Side-chain edits in a minibinder against a GON domain-containing protein

The surface that this binder covered on its target, a GON domain-containing protein, was mostly loop, with exposed hydrophobic side chains near a pair of glutamates in a helix. All the structures and outcomes here came from computational prediction, not measurement, and real binding may differ.

The target sequence was: MKEILARCGYRCDLCPGYLGTIKSSEDRQRCSDGWFAYIGVRYLPEEIGCRGCLDEEEPADLNCPVRPCVKEKGVDNCAYCKDFACDKLKTRMNFFEDRLGDLTKVPKEDYHLFIEPYISKKRLLKIRSSIEQGTE

The 77-residue binder started as: SEAEELHREELRKYGGTARGYIKRAYRVVMLRGGTEEAAREILEILAERILYAGDYEAYRQFKEFERRLARVLRRSQ

Predicted starting complex, target first:
């Protein structure tokens, strides 16, 4: 599947809640359970099936403060914002460090499904580094 | 149905975050059978999410929707 980078640096193409990755009701139930286990928020299987952050329809997280901010500023994602690592973004980037601590203790499959899609800090910093080199 | 009419009314009444949650809540409740019991369970889960996000106006608006939908579904059973 083609890489789909969200405005906050999440990977929609890796996300178990993305409509493009869901093939069955079992996939929706697995996503519901995994999000509860690792994020701490119960999303019901029936509400799972996000079209992705870049689509015009509603995203899974209706309260995301980053998506409307990035849209208003007219940049592709937070890596292009001069206020990079603002409080809105920091909350999303640091969630697992603040909540789970040692991510090496997470089983590999769970990590790839429920954590890796949402590890955005390194991705965004890599993009920013490329921008700085390109503007020389 | 009366629930469908209420839903359309509530979508016209509210915008922003509350509208998004009301739209999602109605869809999920109806997929779960459209009962008062389903409504009360599902809407509480979504309401807690709004509250933890700190959107107190959307929370108030959504709780009003919850109350009305539950009552309508009870009458329809």
């Amino acid at each position: 599947m083609k890489e789909i980078l969200a405005r906050c640096g999440y990977r929609c193409d890796l996300c178990p809640g993305y409509l493009g990755t869901i093939k069955s009701s079992e996939d929706r139930q697995r996503c519901s359970d995994g999000w509860f286990a690792y994020i701490g928020v119960r999303y019901l299987p029936e509400e799972i099936g996000c079209r992705g952050c870049l689509d015009e329809e509603e995203p899974a997280d209706l309260n995301c403060p980053v998506r409307p901010c990035v849209k208003e500023k007219g940049v592709d994602n937070c890596a292009y914002c001069k206020d990079f690592a603002c409080d809105k973004l920091k909350t999303r980037m640091n969630f697992f460090e603040d909540r789970l601590g040692d991510l090496t203790k997470v089983p590999k499959e769970d990590y790839h499904l429920f954590i890796e899609p949402y590890i955005s800090k390194k991705r965004l910093l890599k993009i920013r580094s490329s921008i700085e080199q390109g503007t020389e | 149905s009366e629930a469908e009419e209420l839903h359309r009314e509530e979508l016209r009444k509210y915008g922003g975050t509350a509208r998004g949650y009301i739209k999602r809540a109605y869809r999920v409740v109806m997929l779960r059978g459209g009962t008062e019991e389903a409504a009360r369970e599902i809407l509480e889960i979504l309401a807690e999410r709004i509250l933890y996000a700190g959107d107190y106006e959307a929370y108030r608006q959504f709780k009003e929707f919850e109350r009305r939908l539950a009552r309508v579904l009870r009458r329809s059973q």

The binder met the target with its second and third helices. Each mutant was made from the best design so far, the baseline, and compared with it.

The first mutant was G20→L + I45→V. G20, in helix 2, grazed target E58 and L62, while I45, in helix 3, rested on target L44. One would expect this mutant to bind far more tightly than the start, and it became the baseline. L20 packed against target E58 and L62, and V45 kept the contact with target L44. Leucine plausibly filled space that glycine left empty and steadied the helix, though neither edit was tested alone.

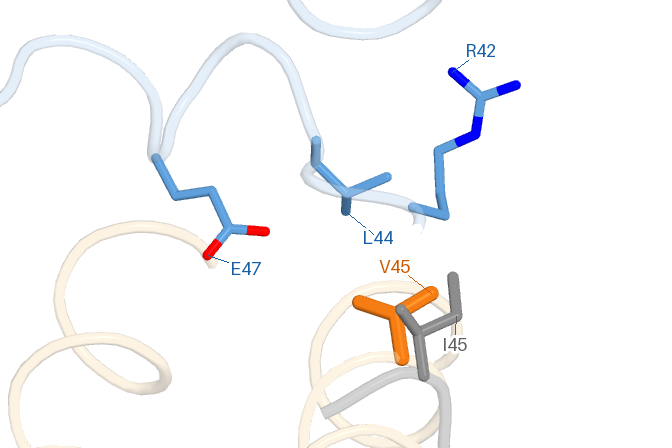
I45→V is shown with the old side chain in gray, the new one in orange, and target R42, L44 and E47 in blue. In every panel, a dashed line is a polar contact in that particular model; a bond that most other predictions lack is treated as absent in the text.

Next came A53→L, at a helix 3 alanine lying against target N63. The predicted verdict was greatly reduced binding, so alanine stayed. L53 still met target N63, and binder R27 gained a salt bridge to target E58. Leucine may have been too bulky beside that polar loop residue.

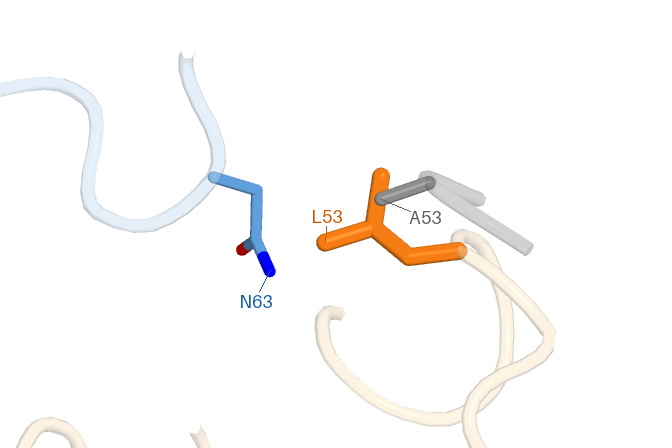
A53→L is shown beside target N63.

I42→V + R49→Y changed two helix 3 residues. I42 sat on target L44, while R49 lay across target V41 and Y43, hydrogen-bonded to the backbone of target R42 and paired with target E47. What these edits produced in the prediction was far weaker binding, and they were dropped. The binder could no longer be placed reliably. Losing arginine's charge and reach seemed the likelier cause, although the edits came together.

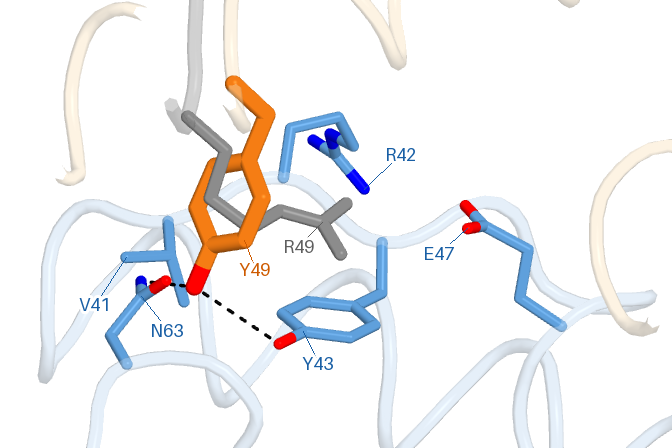
R49→Y is shown with target V41, R42, Y43, E47 and N63.

In V28→K + E41→T, the helix 2 valine had rested against target E46 and E47, and the helix 3 glutamate against target L44. This mutant showed sharply reduced binding in the modelling and was set aside. No dependable arrangement of the complex emerged, so contacts could not explain the loss. Offering lysine to an acidic patch evidently guaranteed nothing.

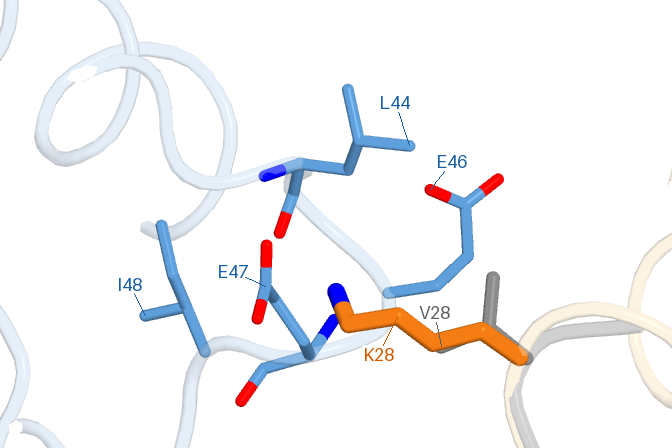
V28→K is overlaid on the baseline's pose, with target L44, E46, E47 and I48.

R24→I replaced a helix 2 arginine that lay against target L62, formed a salt bridge with target E47 and hydrogen-bonded to the target backbone at P59 and A60. Carrying it, the binder was predicted to be severely impaired, and arginine stayed. Its position on the target became uncertain, presumably because a short hydrocarbon side chain could supply none of those polar links.

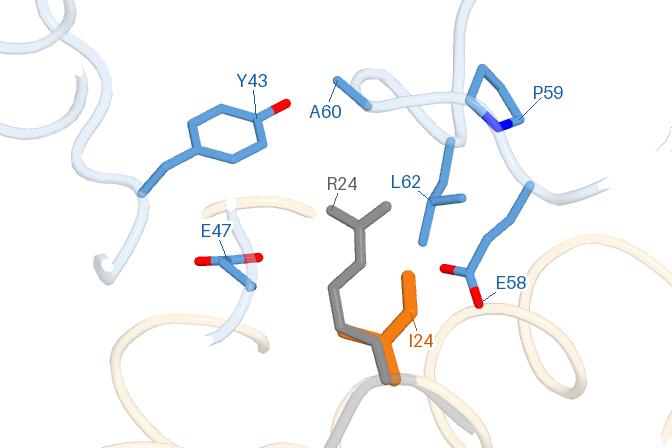
R24→I is overlaid on the baseline's pose, with target Y43, E47, E58, P59, A60 and L62.

L31→D + D55→T altered a helix 2 leucine that brushed target E46 and a loop aspartate hydrogen-bonded to target N63. By the prediction, the pair probably impaired binding greatly, and it was discarded. The binder docked differently, with D31 making no lasting contact and T55 meeting target R30, E109, D110 and F114. Repulsion from target E46, or the lost hydrogen bond, may have disfavored the original arrangement.

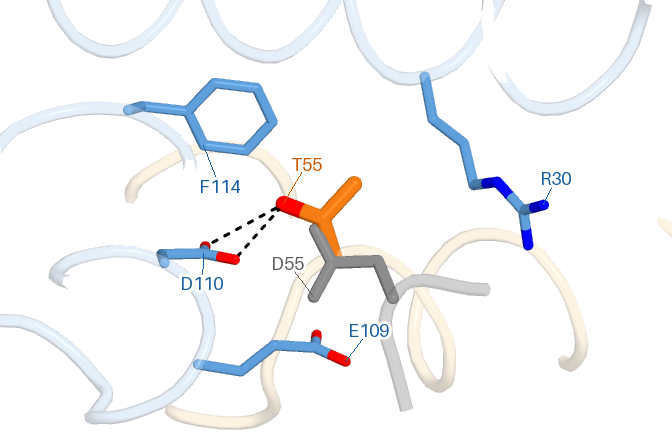
D55→T is shown with the baseline overlaid on the mutant's pose, near target R30, E109, D110 and F114.

T17→P + L46→M involved two light contacts, from T17 in helix 2 to target L62 and N63, and from L46 in helix 3 to target E47. One would expect this mutant to bind more weakly than the baseline, which was retained. Both contacts stayed light, while binder R27 paired with target E58 and binder V45 reached target R42. These contacts did not account for the decline.

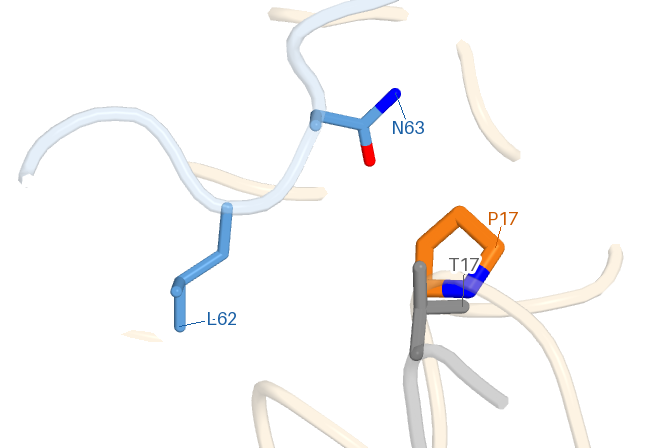
T17→P is shown beside target L62 and N63.

K23→R + R49→K exchanged one basic side chain for another at both sites. K23, in helix 2, skimmed target E57, and R49 engaged target V41, R42, Y43 and E47. The computed verdict was reduced binding, and neither edit was kept. R23 formed salt bridges with target E57 and E58 but approached the positive target R51. K49 preserved the hydrogen bond and salt bridge yet lost the packing against target V41 and Y43, suggesting that arginine's broad, flat end mattered beyond its charge.

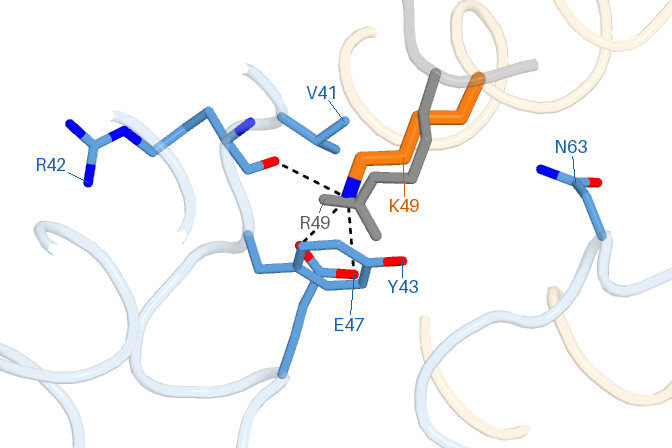
R49→K is shown with target V41, R42, Y43, E47 and N63.

T17→D changed only the threonine at the fringe of target L62 and N63. What it produced was far weaker predicted binding, so threonine remained. D17 made the same faint contacts, which left the result unexplained. A charge may have been costly here, near an already acidic surface.

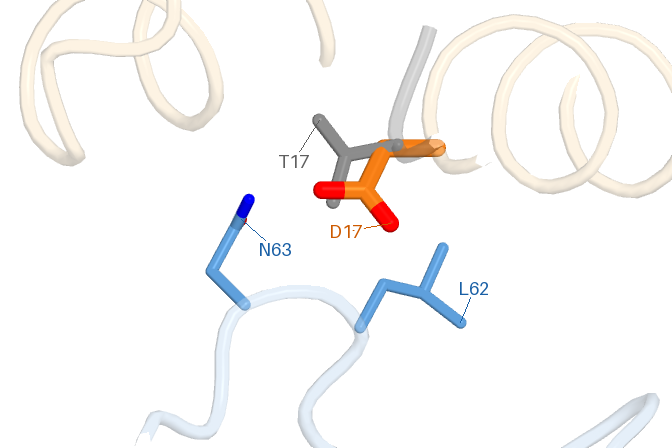
T17→D is shown beside target L62 and N63.

In R32→M + E41→L, the helix 2 arginine had a salt bridge to target E46, and the glutamate leaned on target L44. The mutant showed much lower predicted affinity and was not carried forward. M32 still touched target E46 but could not pair with its charge, L41 had no stable contact, and binder R49 slipped off target V41. Those losses apparently outweighed new salt bridges from binder R19 and R27 to target E57 and E58, respectively.

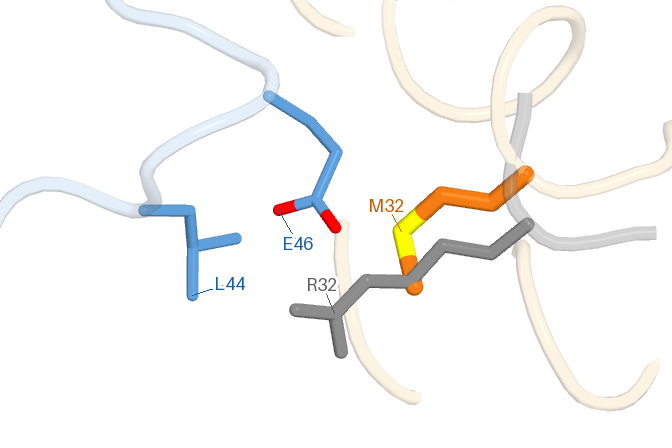
R32→M is shown with target L44 and E46.

I42→T put a smaller, more polar residue where isoleucine had met target L44. Carrying it, the binder was improved in predicted binding, and this became the baseline. T42 kept that contact, binder V45 packed against target R42, and binder Y52 hydrogen-bonded to the backbone of target I39. Perhaps the smaller branched side chain let helix 3 settle more comfortably.

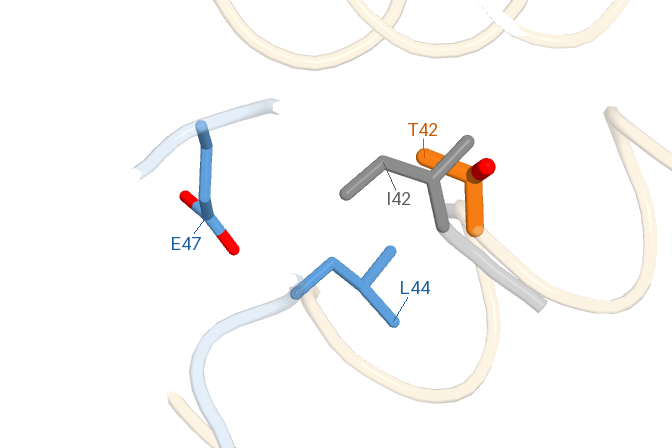
I42→T is shown with target L44 and E47.

R24→N shortened the arginine that now linked target E47, L62 and the backbone of target P59. Going by the computation, it probably impaired binding severely, and the baseline stood. As with isoleucine, no trustworthy placement was found. The position seemed to need arginine's length and charge, which polarity alone could not replace.

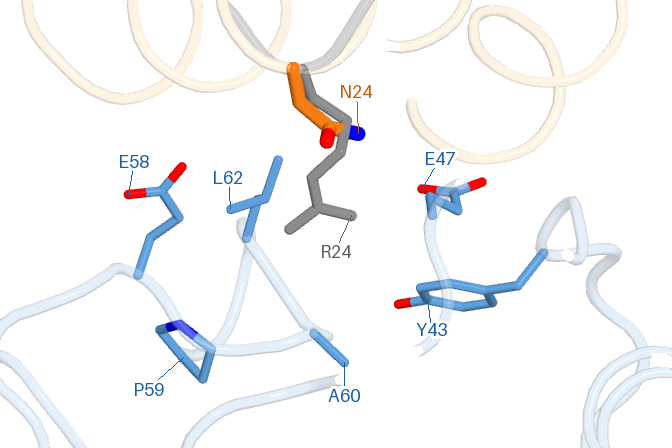
R24→N is overlaid on the baseline's pose, with target Y43, E47, E58, P59, A60 and L62.

Y21→L replaced a helix 2 tyrosine that covered target L62 and N63 and hydrogen-bonded to the latter. One would expect this mutant to bind more weakly, and tyrosine was kept. L21 reached only target L62. Binder Y52 lost its hold on target I39 and V41, and binder D55 its bond to target N63, although binder R27 paired with target E58. Tyrosine's ring and hydroxyl likely served the hydrophobic and polar neighbors at once.

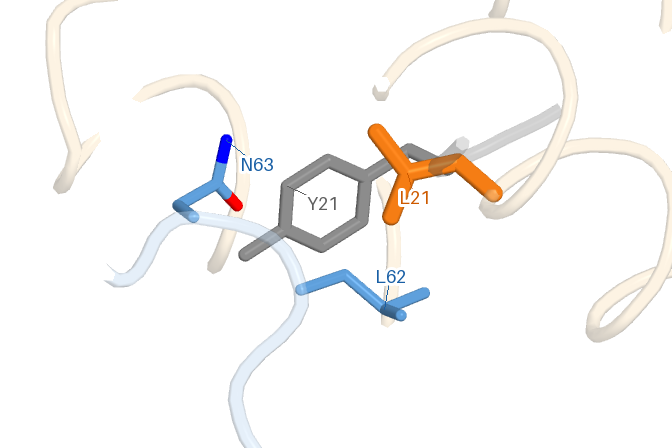
Y21→L is shown beside target L62 and N63.

R24→P + R49→W replaced both arginines that paired with target E47. The modelled verdict was greatly reduced binding, and the mutant was dropped. The binder took up another position, with P24 against target D33 and F36, and W49 against target G40, F95 and R99. Losing both salt bridges likely undid the original fit, and proline may also have distorted helix 2.

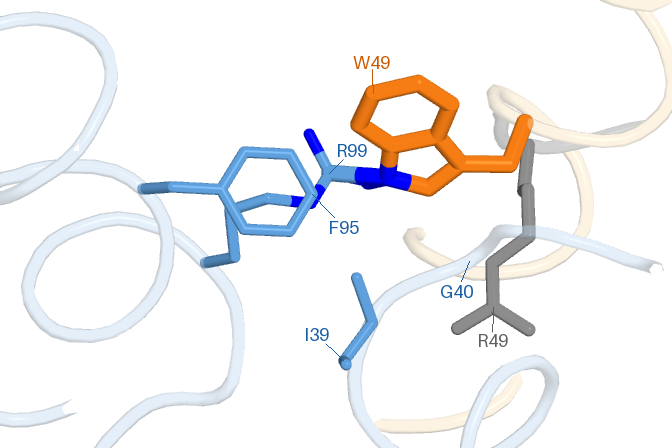
R49→W is shown with the baseline overlaid on the mutant's pose, near target I39, G40, F95 and R99.

K23→H edited a lysine that, in this baseline, just reached target E58. What it produced was essentially unaltered predicted binding, so the baseline stayed. H23 had no consistent partner, suggesting that the lysine's contact had been worth little.

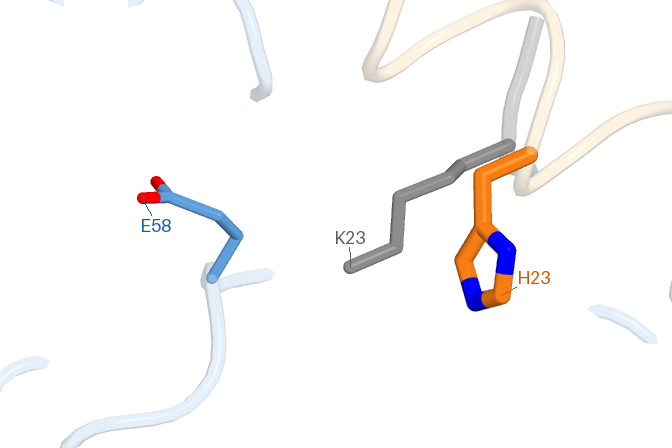
K23→H is shown beside target E58.

K23→R + A53→S changed that same lysine and the alanine against target N63. The mutant showed about the same computed binding and was not adopted. R23 formed a salt bridge with target E58, and S53 stayed against target N63. Binder Y52 let go of target I39 and V41, and binder D55 lost its bond to target N63. Gains and losses may have cancelled, with small serine apparently fitting where leucine had not.

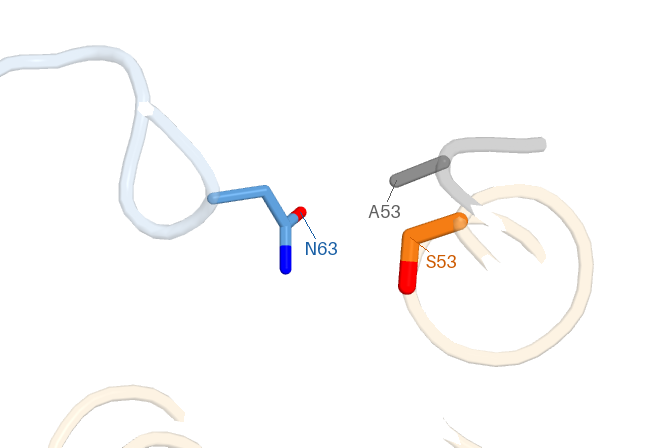
A53→S is shown beside target N63.

L43→F + Y52→M lay in helix 3, where L43 had no regular target contact and Y52 rested on target V41 while bonding to the backbone of target I39. Carrying both edits, the binder was predicted to bind more tightly, and it became the baseline. F43 also stayed clear of the target, M52 only brushed target G40 and V41, and binder D55 lost its bond to target N63. The contacts did not explain the gain, though better packing within the binder was one possibility.

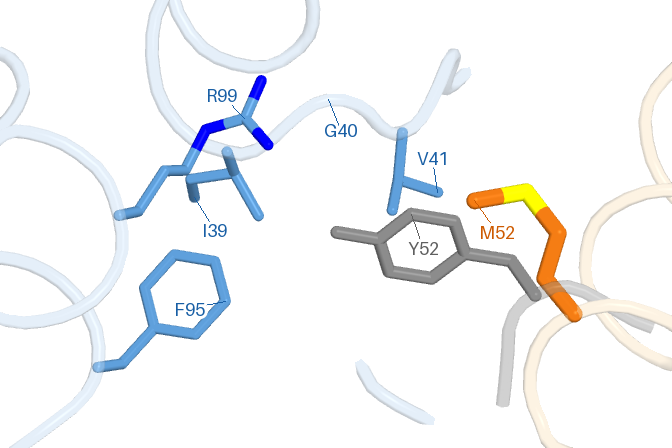
Y52→M is shown with target I39, G40, V41, F95 and R99.

That mutant was the best overall, carrying G20→L + I42→T + L43→F + I45→V + Y52→M. Its interface was confidently modelled, and it was predicted to bind far better than the start.

Its sequence was: SEAEELHREELRKYGGTARLYIKRAYRVVMLRGGTEEAARETFEVLAERILMAGDYEAYRQFKEFERRLARVLRRSQ

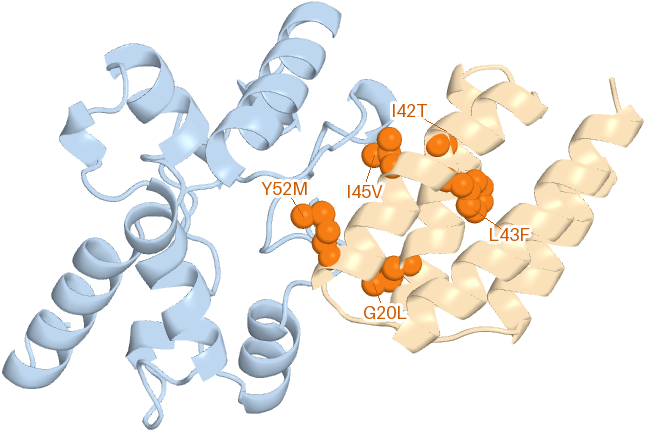
The whole final complex is shown with the target in pale blue, the binder in pale orange, and side chains differing from the start as orange spheres.

Taken together, the predictions favored arginines at binder positions 24 and 49, both pairing with target E47 while packing against the loops and bonding to their backbone. Around target L62 and N63, they favored a binder with tyrosine at 21, a small residue at 53 and, as part of a paired edit, leucine at 20. Compact, branched binder residues, T42 and V45, suited target L44. Binder V28, L31 and R32 covered target E46, although the case for each rested on double mutants. Binder position 23 was fairly tolerant, and the hydrogen bonds from binder Y52 and D55 appeared dispensable.

The predictions argued against replacing either central arginine, putting bulk at binder position 53, or placing aspartate at 17 and possibly 31. Extra salt bridges to target E57 and E58 never accompanied a predicted improvement, so they offered no substitute for the central contacts.